# Shaping a minibinder against a GrpB family protein

The target is a GrpB family protein from the Patescibacteria group. Its binding site combines a helical surface, a few strands and nearby loops, and mixes aromatic side chains with many charged ones.

Target sequence: MTAEMKKYVFRKYNPAYPAFFMSEKEKLTGILNPAARIEHVGSTAVPGLGGKGIIDIVVGASNFKTAKNKLEEAGYEFCEEASYPERLFFWRDYTRKGGTRRIHIHLVKFPGRGWKEMVGFRDYLLKHPELIKEYAAIKKEAVKFAGGDGGKYKKFKKGFIEKTIIKF

The binder is an 84-residue minibinder with three helices.

Starting sequence: MSEEEERKFRQLIILDDYDSEAINLLFEVKRAGPEEIESILERVKEFFIKAAKYKEETGSDSESHDGILRLLAFLIEELKKRMK

Here is the predicted structure of the unmutated complex.
């Protein structure tokens, strides 16, 4: 797979993202404790935003050890390097004709701060469609402009935030 | 929305972006060939400085922010090891 060879590819929102999530949620529901909470988050959960096309899923559980074991048995790879005490990170690729679908699992405590922040961030964006349009445009232009230069992306994004959201 | 809630939301936007960038760099490192190591190392160092400055400027105590910095430090050490 050469996914990182396309490291600055911006993808428009794909209307199929909700179906991709629901398919994965069905699998997760079959392997996790019934009390676990499963939500679609990240850019693919926000119509119109765009991004890298990764299906980000937050899983809220009370017992990380049990949930981690079940996720690994189901084929998700645990990545300790991308994990911290409040959030364990897992990933999985489905490779098929037309490309690769990347799934990211964010395992957090429920109830808990990590759950509230990830779901709350998504909900905020969904309630503010004007911000979605502007943020998507900035991300798209920043990818064309940066070519791997994080400083250029930061300047673009900082300007957007100052002009539109944080002019205080 | 209160002033504190807006500040917290702005912080969440930035940290969400940093987390995504750090994870993208992790996978870039995992697939990097020898010719790419030095270039990636420079980019990770620049990003580490950016994220550390943001923490200093905002006084952030978020575990997400600490996790991002720890991941970037790990990537720097890994890339240095592969350059030997």
């Amino acid at each position: 797979m050469t996914a990182e060879m396309k490291k600055y590819v911006f993808r428009k929102y794909n209307p199929a993202y909700p179906a991709f999530f629901m398919s994965e949620k069905e699998k997760l529901t079959g392997i996790l404790n019934p009390a676990a909470r499963i939500e679609h988050v990240g850019s693919t959960a926000v119509p119109g935003l765009g991004g890298k096309g990764i299906i980000d899923i937050v899983v809220g559980a009370s017992n990380f050890k049990t949930a981690k074991n079940k996720l690994e048995e189901a084929g998700y790879e645990f990545c300790e390097e991308a994990s911290y005490p409040e959030r364990l990170f897992f990933w999985r690729d489905y490779t098929r004709k037309g490309g690769t679908r990347r799934i990211h699992i964010h395992l957090v405590k429920f109830p808990g701060r990590g759950w509230k922040e990830m779901v709350g961030f998504r909900d905020y964006l969904l309630k503010h469609p004007e911000l979605i349009k502007e943020y998507a445009a900035i991300k798209k232009e920043a990818v064309k402009f940066a070519g791997g230069d994080g400083g250029k992306y930061k300047k673009f994004k900082k300007g957007f935030i100052e002009k539109t959201i944080i002019k205080f | 929305m209160s002033e504190e809630e807006e500040r917290k939301f702005r912080q969440l936007i930035i940290l969400d972006d940093y987390d995504s960038e750090a994870i993208n760099l992790l996978f870039e490192v995992k697939r990097a060939g020898p010719e790419e190591i030095e270039s990636i190392l420079e980019r990770v160092k620049e990003f580490f400085i950016k994220a550390a400055k943001y923490k200093e400027e905002t006084g952030s105590d978020s575990e997400s922010h600490d996790g991002i910095l720890r991941l970037l430090a790990f990537l720097i050490e890994e890339l240095k090891k592969r350059m030997k």

All structures and binding outcomes here are computed predictions, not measurements. Each variant is built on the reference, the best design so far, and compared with it.

## The target's strands and the loop around Y84

Against the starting reference, F27L likely loses heavily on binding. In helix 1, the binder's F27 rests on the target's strand residues F89, W91 and R102. Leucine keeps W91 and R102 but misses F89, and the pose shifts, breaking the salt bridge from the binder's D17 to the target's K157. This aromatic patch seems to need a broad ring.

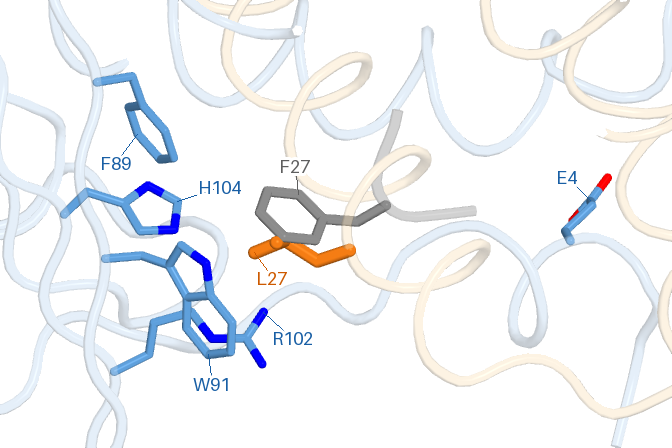
F27L beside the target's F89, W91 and R102, with the old side chain gray, the new one orange and target residues blue. The close-ups each come from a single predicted structure, whose polar contacts are dashed; only those that persist from model to model count as bonds in the text.

My read on F27N with K50Q is a large probable loss in affinity. The model cannot place this binder reliably. K50, in helix 2, has no stable contact to lose, so suspicion falls on replacing the ring with a small polar amide. That agrees with F27L, though the pair does not isolate the cause.

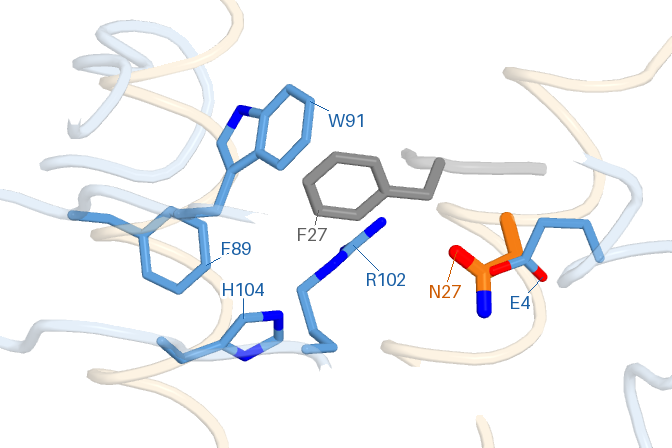
F27N, overlaid on the reference pose, near the target's F89, W91 and R102.

For the variant with E63K and G67T, binding probably deteriorates sharply. In helix 3, E63 lies against the target's Y84 and E86, while G67 only grazes Y84. Lysine might be expected to relieve repulsion from E86, yet no dependable pose emerges. Threonine could crowd the loop or strain the helix, but either mutation may be responsible.

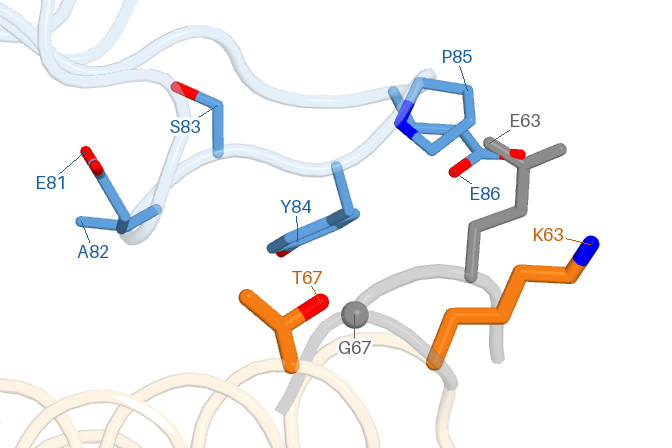
E63K and G67T by the target's Y84 and E86.

Variant E63F behaves in the model as a compromised binder. The ring keeps Y84 and E86 and reaches the target's R113, G114 and E117, but the pose moves and the binder's S64 leaves Y84. The added bulk may displace the binder, so touching more residues need not mean fitting better.

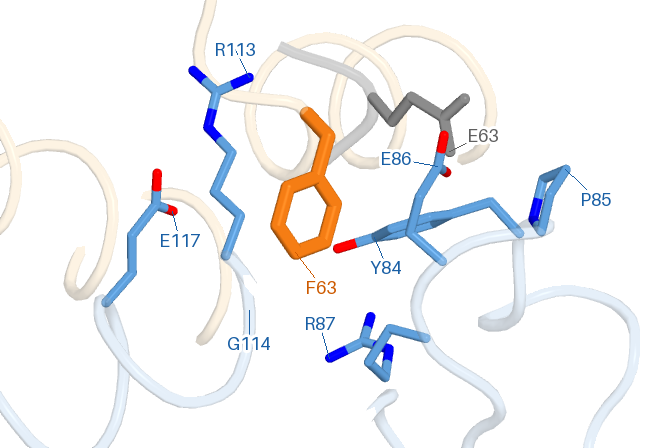
E63F among the target's Y84, E86, R113 and E117.

## Helices 1 and 2 along the target's helical surface

Against the reference, R43Q with K50I likely wins on binding. Neither original helix 2 residue holds a stable contact. Q43 now sits on the target's G150 and G151, hydrogen-bonding to the G151 backbone, and I50 leans on K158. Salt bridges also appear from the binder's E21 to K52 and K157, and from its E46 to K155. Shedding positive charge plausibly lets helix 2 approach this lysine-rich surface. The mutations share the credit, and both enter the reference.

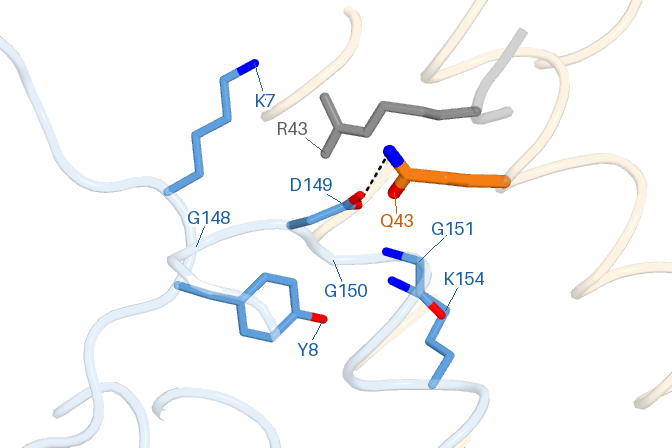
R43Q beside the target's G150 and G151.

My read on L12V with N24M is a probable steep drop in affinity. In helix 1, L12 touches the target's E117 and N24 touches K52; the variant has no convincing pose. Valine is shorter and less suited to a helix, while methionine gives up a polar group beside a lysine. Either could matter.

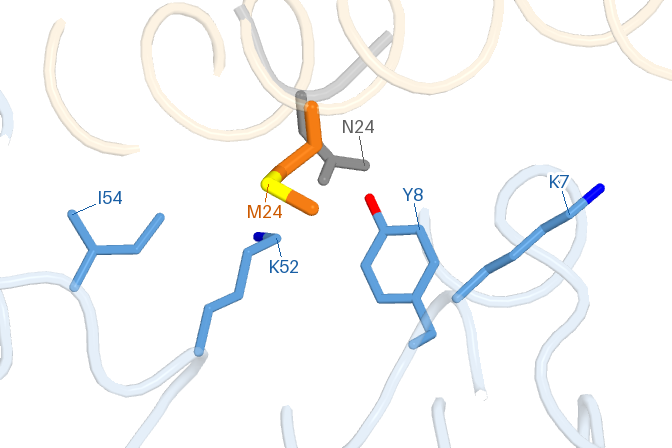
N24M, overlaid on the reference pose, near the target's K52.

For the F9M variant, binding probably improves. Both side chains at this helix 1 position cover the target's G120 and Y124, so the contacts alone do not explain the gain. Flexible methionine may settle more easily against the helix than a rigid ring. M9 is carried forward.

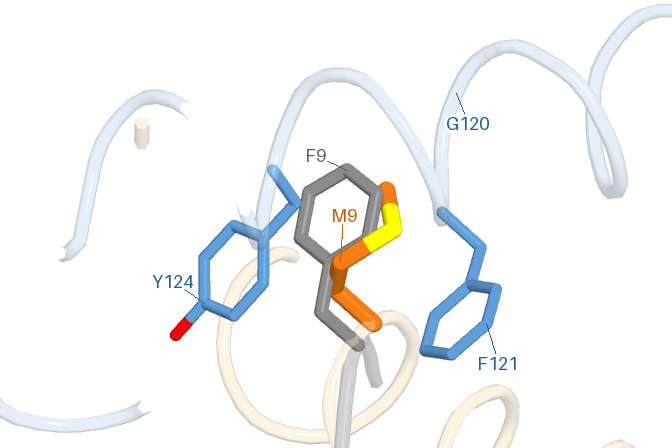
F9M against the target's G120, F121 and Y124.

Variant R10L behaves in the model much like the reference. Arginine lies along the target's F168 and hydrogen-bonds to its backbone, whereas leucine meets L131. As the pose shifts, the binder's R7 and Q11 reach T164, but its I50 leaves K158 and its E21 loses the bridge to K157. These trades appear to cancel, and R10 stays.

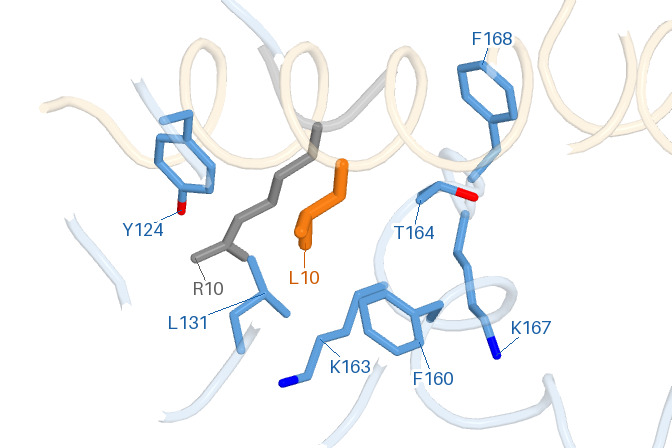
R10L near the target's L131, T164 and F168.

Against the reference, E6D likely ties on binding. Near the start of helix 1, either acid touches and hydrogen-bonds to the target's Y124. The shorter side chain apparently does the same job, and E6 is retained.

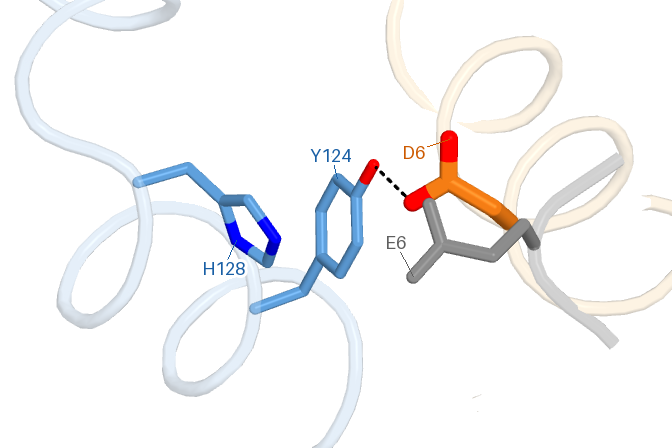
E6D beside the target's Y124 and H128.

## The middle and end of helix 1

My read on E21Y with E35N is probably no real difference in affinity. The binder's E21 hydrogen-bonds to the target's Y8 and forms salt bridges with K52 and K157; tyrosine simply rests on Y8. Position 35, in helix 2, makes no lasting contact either way. The pose shifts, bringing the binder's I14 and D17 against Y135, which may compensate. The E21 salt bridges thus seem replaceable, but neither mutation is kept.

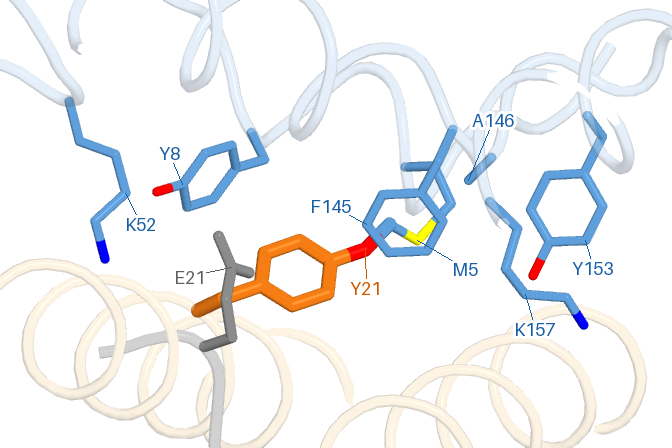
E21Y among the target's Y8, K52 and K157.

For the variant with I14V and E21L, binding probably deteriorates badly. No reliable pose is found. Valine shortens the side chain that meets the target's I161, and leucine removes the acid between K52 and K157. Since the tyrosine variant tolerates losing that acid, charge alone is a poor explanation. Weaker packing at 14, a poor leucine fit at 21, or both may contribute.

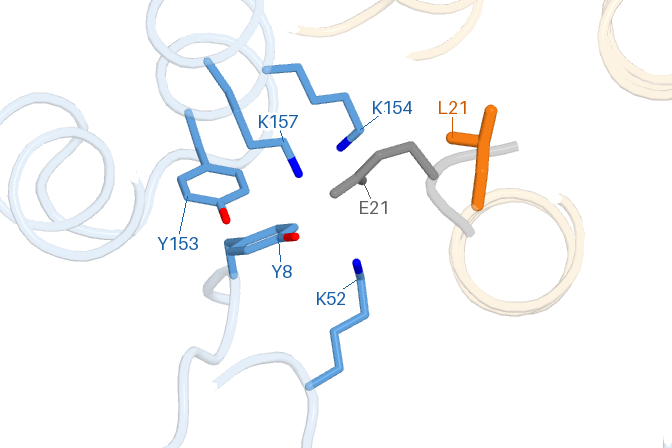
E21L, overlaid on the reference pose, near the target's Y8, K52 and K157.

Variant D17R with E35T behaves in the model as a severely compromised binder. D17 hydrogen-bonds to the target's Y135 and pairs with K157. Arginine loses both and brings its positive charge close to K139, while the pose shifts and the binder's I14 leaves I161. Position 35 again stays off the target, making the charge reversal the likelier cause.

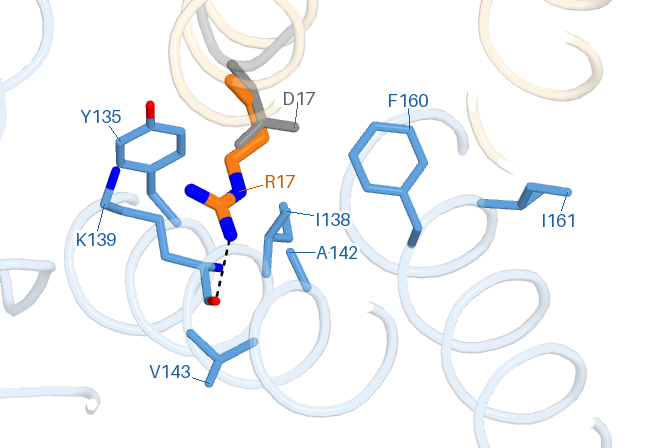
D17R near the target's Y135, K139 and I161.

Against the reference, E28Q likely ties on binding. Neither side chain at this late helix 1 position engages the target consistently, so removing the charge plausibly changes little. E28 remains.

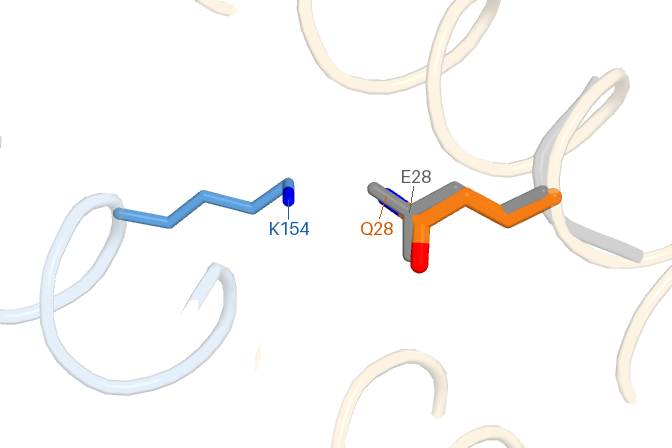
E28Q with the target's K154.

My read on I23E is a probable loss in affinity. Isoleucine rests on the target's F89. Glutamate instead hydrogen-bonds to H104 and forms a salt bridge with K52, but it also approaches the like-charged D56, and the binder's E21 and N24 both lose K52. The new polar bonds apparently cannot repay the lost hydrophobic packing and disturbed neighbors.

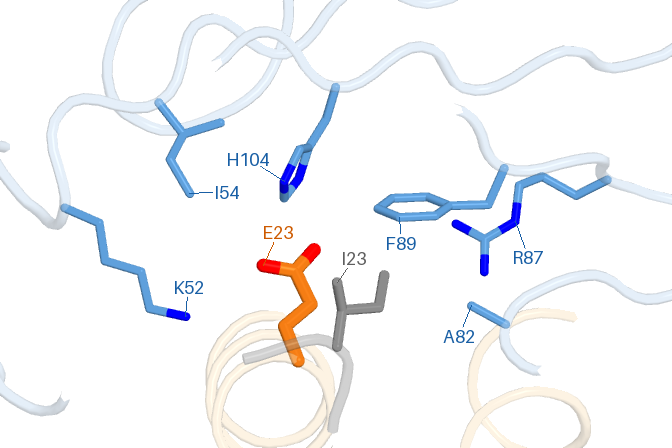
I23E among the target's K52, F89 and H104.

## Helices 2 and 3 on either side of the site

For the Y54F variant, binding probably improves. Tyrosine at this helix 2 position has no persistent contact, whereas phenylalanine lies against the target's E162, and the binder's D17 now also packs against Y135. Dropping the hydroxyl may let the ring sit closer without burying a polar group. F54 joins the reference.

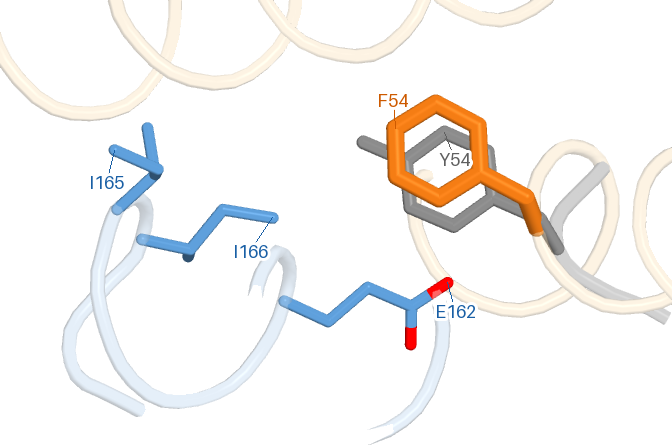
Y54F beside the target's E162, I165 and I166.

Variant L71N behaves in the model as a much weaker binder. In helix 3, leucine covers the target's E81 and A82. Asparagine trades that for a hydrogen bond to the A82 backbone. Contacts also rearrange elsewhere: the binder's K30 pairs with E81, but its I13 leaves Y124 and its I14 leaves I165. Even this polar loop seems to favor a hydrophobic partner.

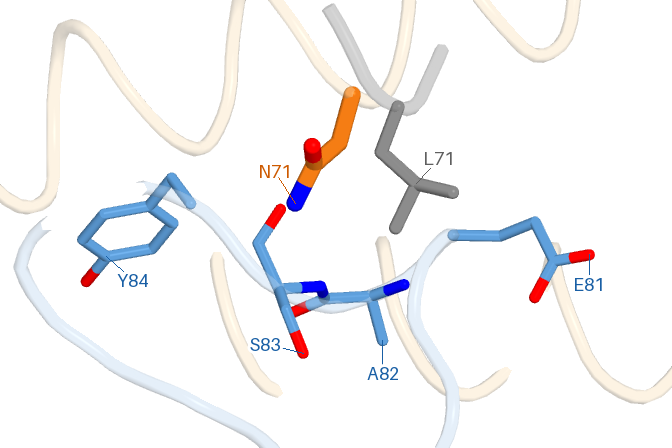
L71N by the target's E81 and A82.

## What the target wants

The best design carries F9M, R43Q, K50I and Y54F. It is predicted to bind far better than the start, with a confidently modelled interface.

Final sequence: MSEEEERKMRQLIILDDYDSEAINLLFEVKRAGPEEIESILEQVKEFFIIAAKFKEETGSDSESHDGILRLLAFLIEELKKRMK

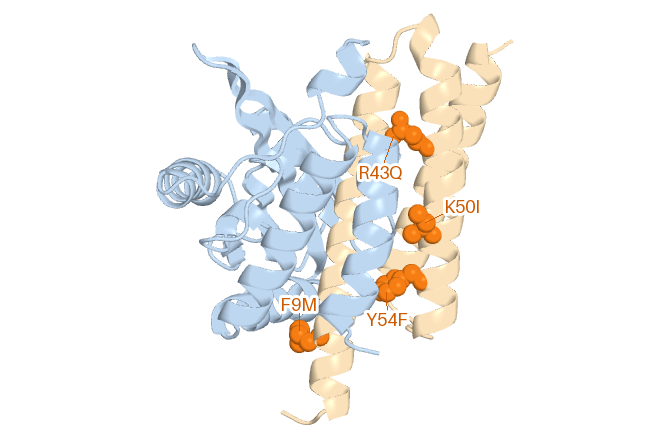
The final complex, with the target pale blue, the binder pale orange and side chains that differ from the start as orange spheres.

The predictions favor hydrophobic anchors on the binder: aromatic F27 on the target's F89, W91 and R102, I23 on F89, and L71 on E81 and A82. Along helix 1, methionine is preferred to phenylalanine against the target's G120 and Y124. The binder's L12, I13 and I14 extend this nonpolar face, though none is tested alone.

Toward the target's lysines, the predictions favor acidic or neutral side chains: D17 by K157, the combination of Q43 by G151 and I50 by K158, and a plain phenyl ring at 54 by E162. Binder positions 6, 10, 21, 28 and 35 accept at least some substitution.

The changes to avoid, by these predictions, are shrinking F27, making 23 or 71 polar, placing a large ring at 63 and, probably, putting a positive charge at 17. A new hydrogen bond or salt bridge appears to be a poor trade when it costs a hydrophobic anchor.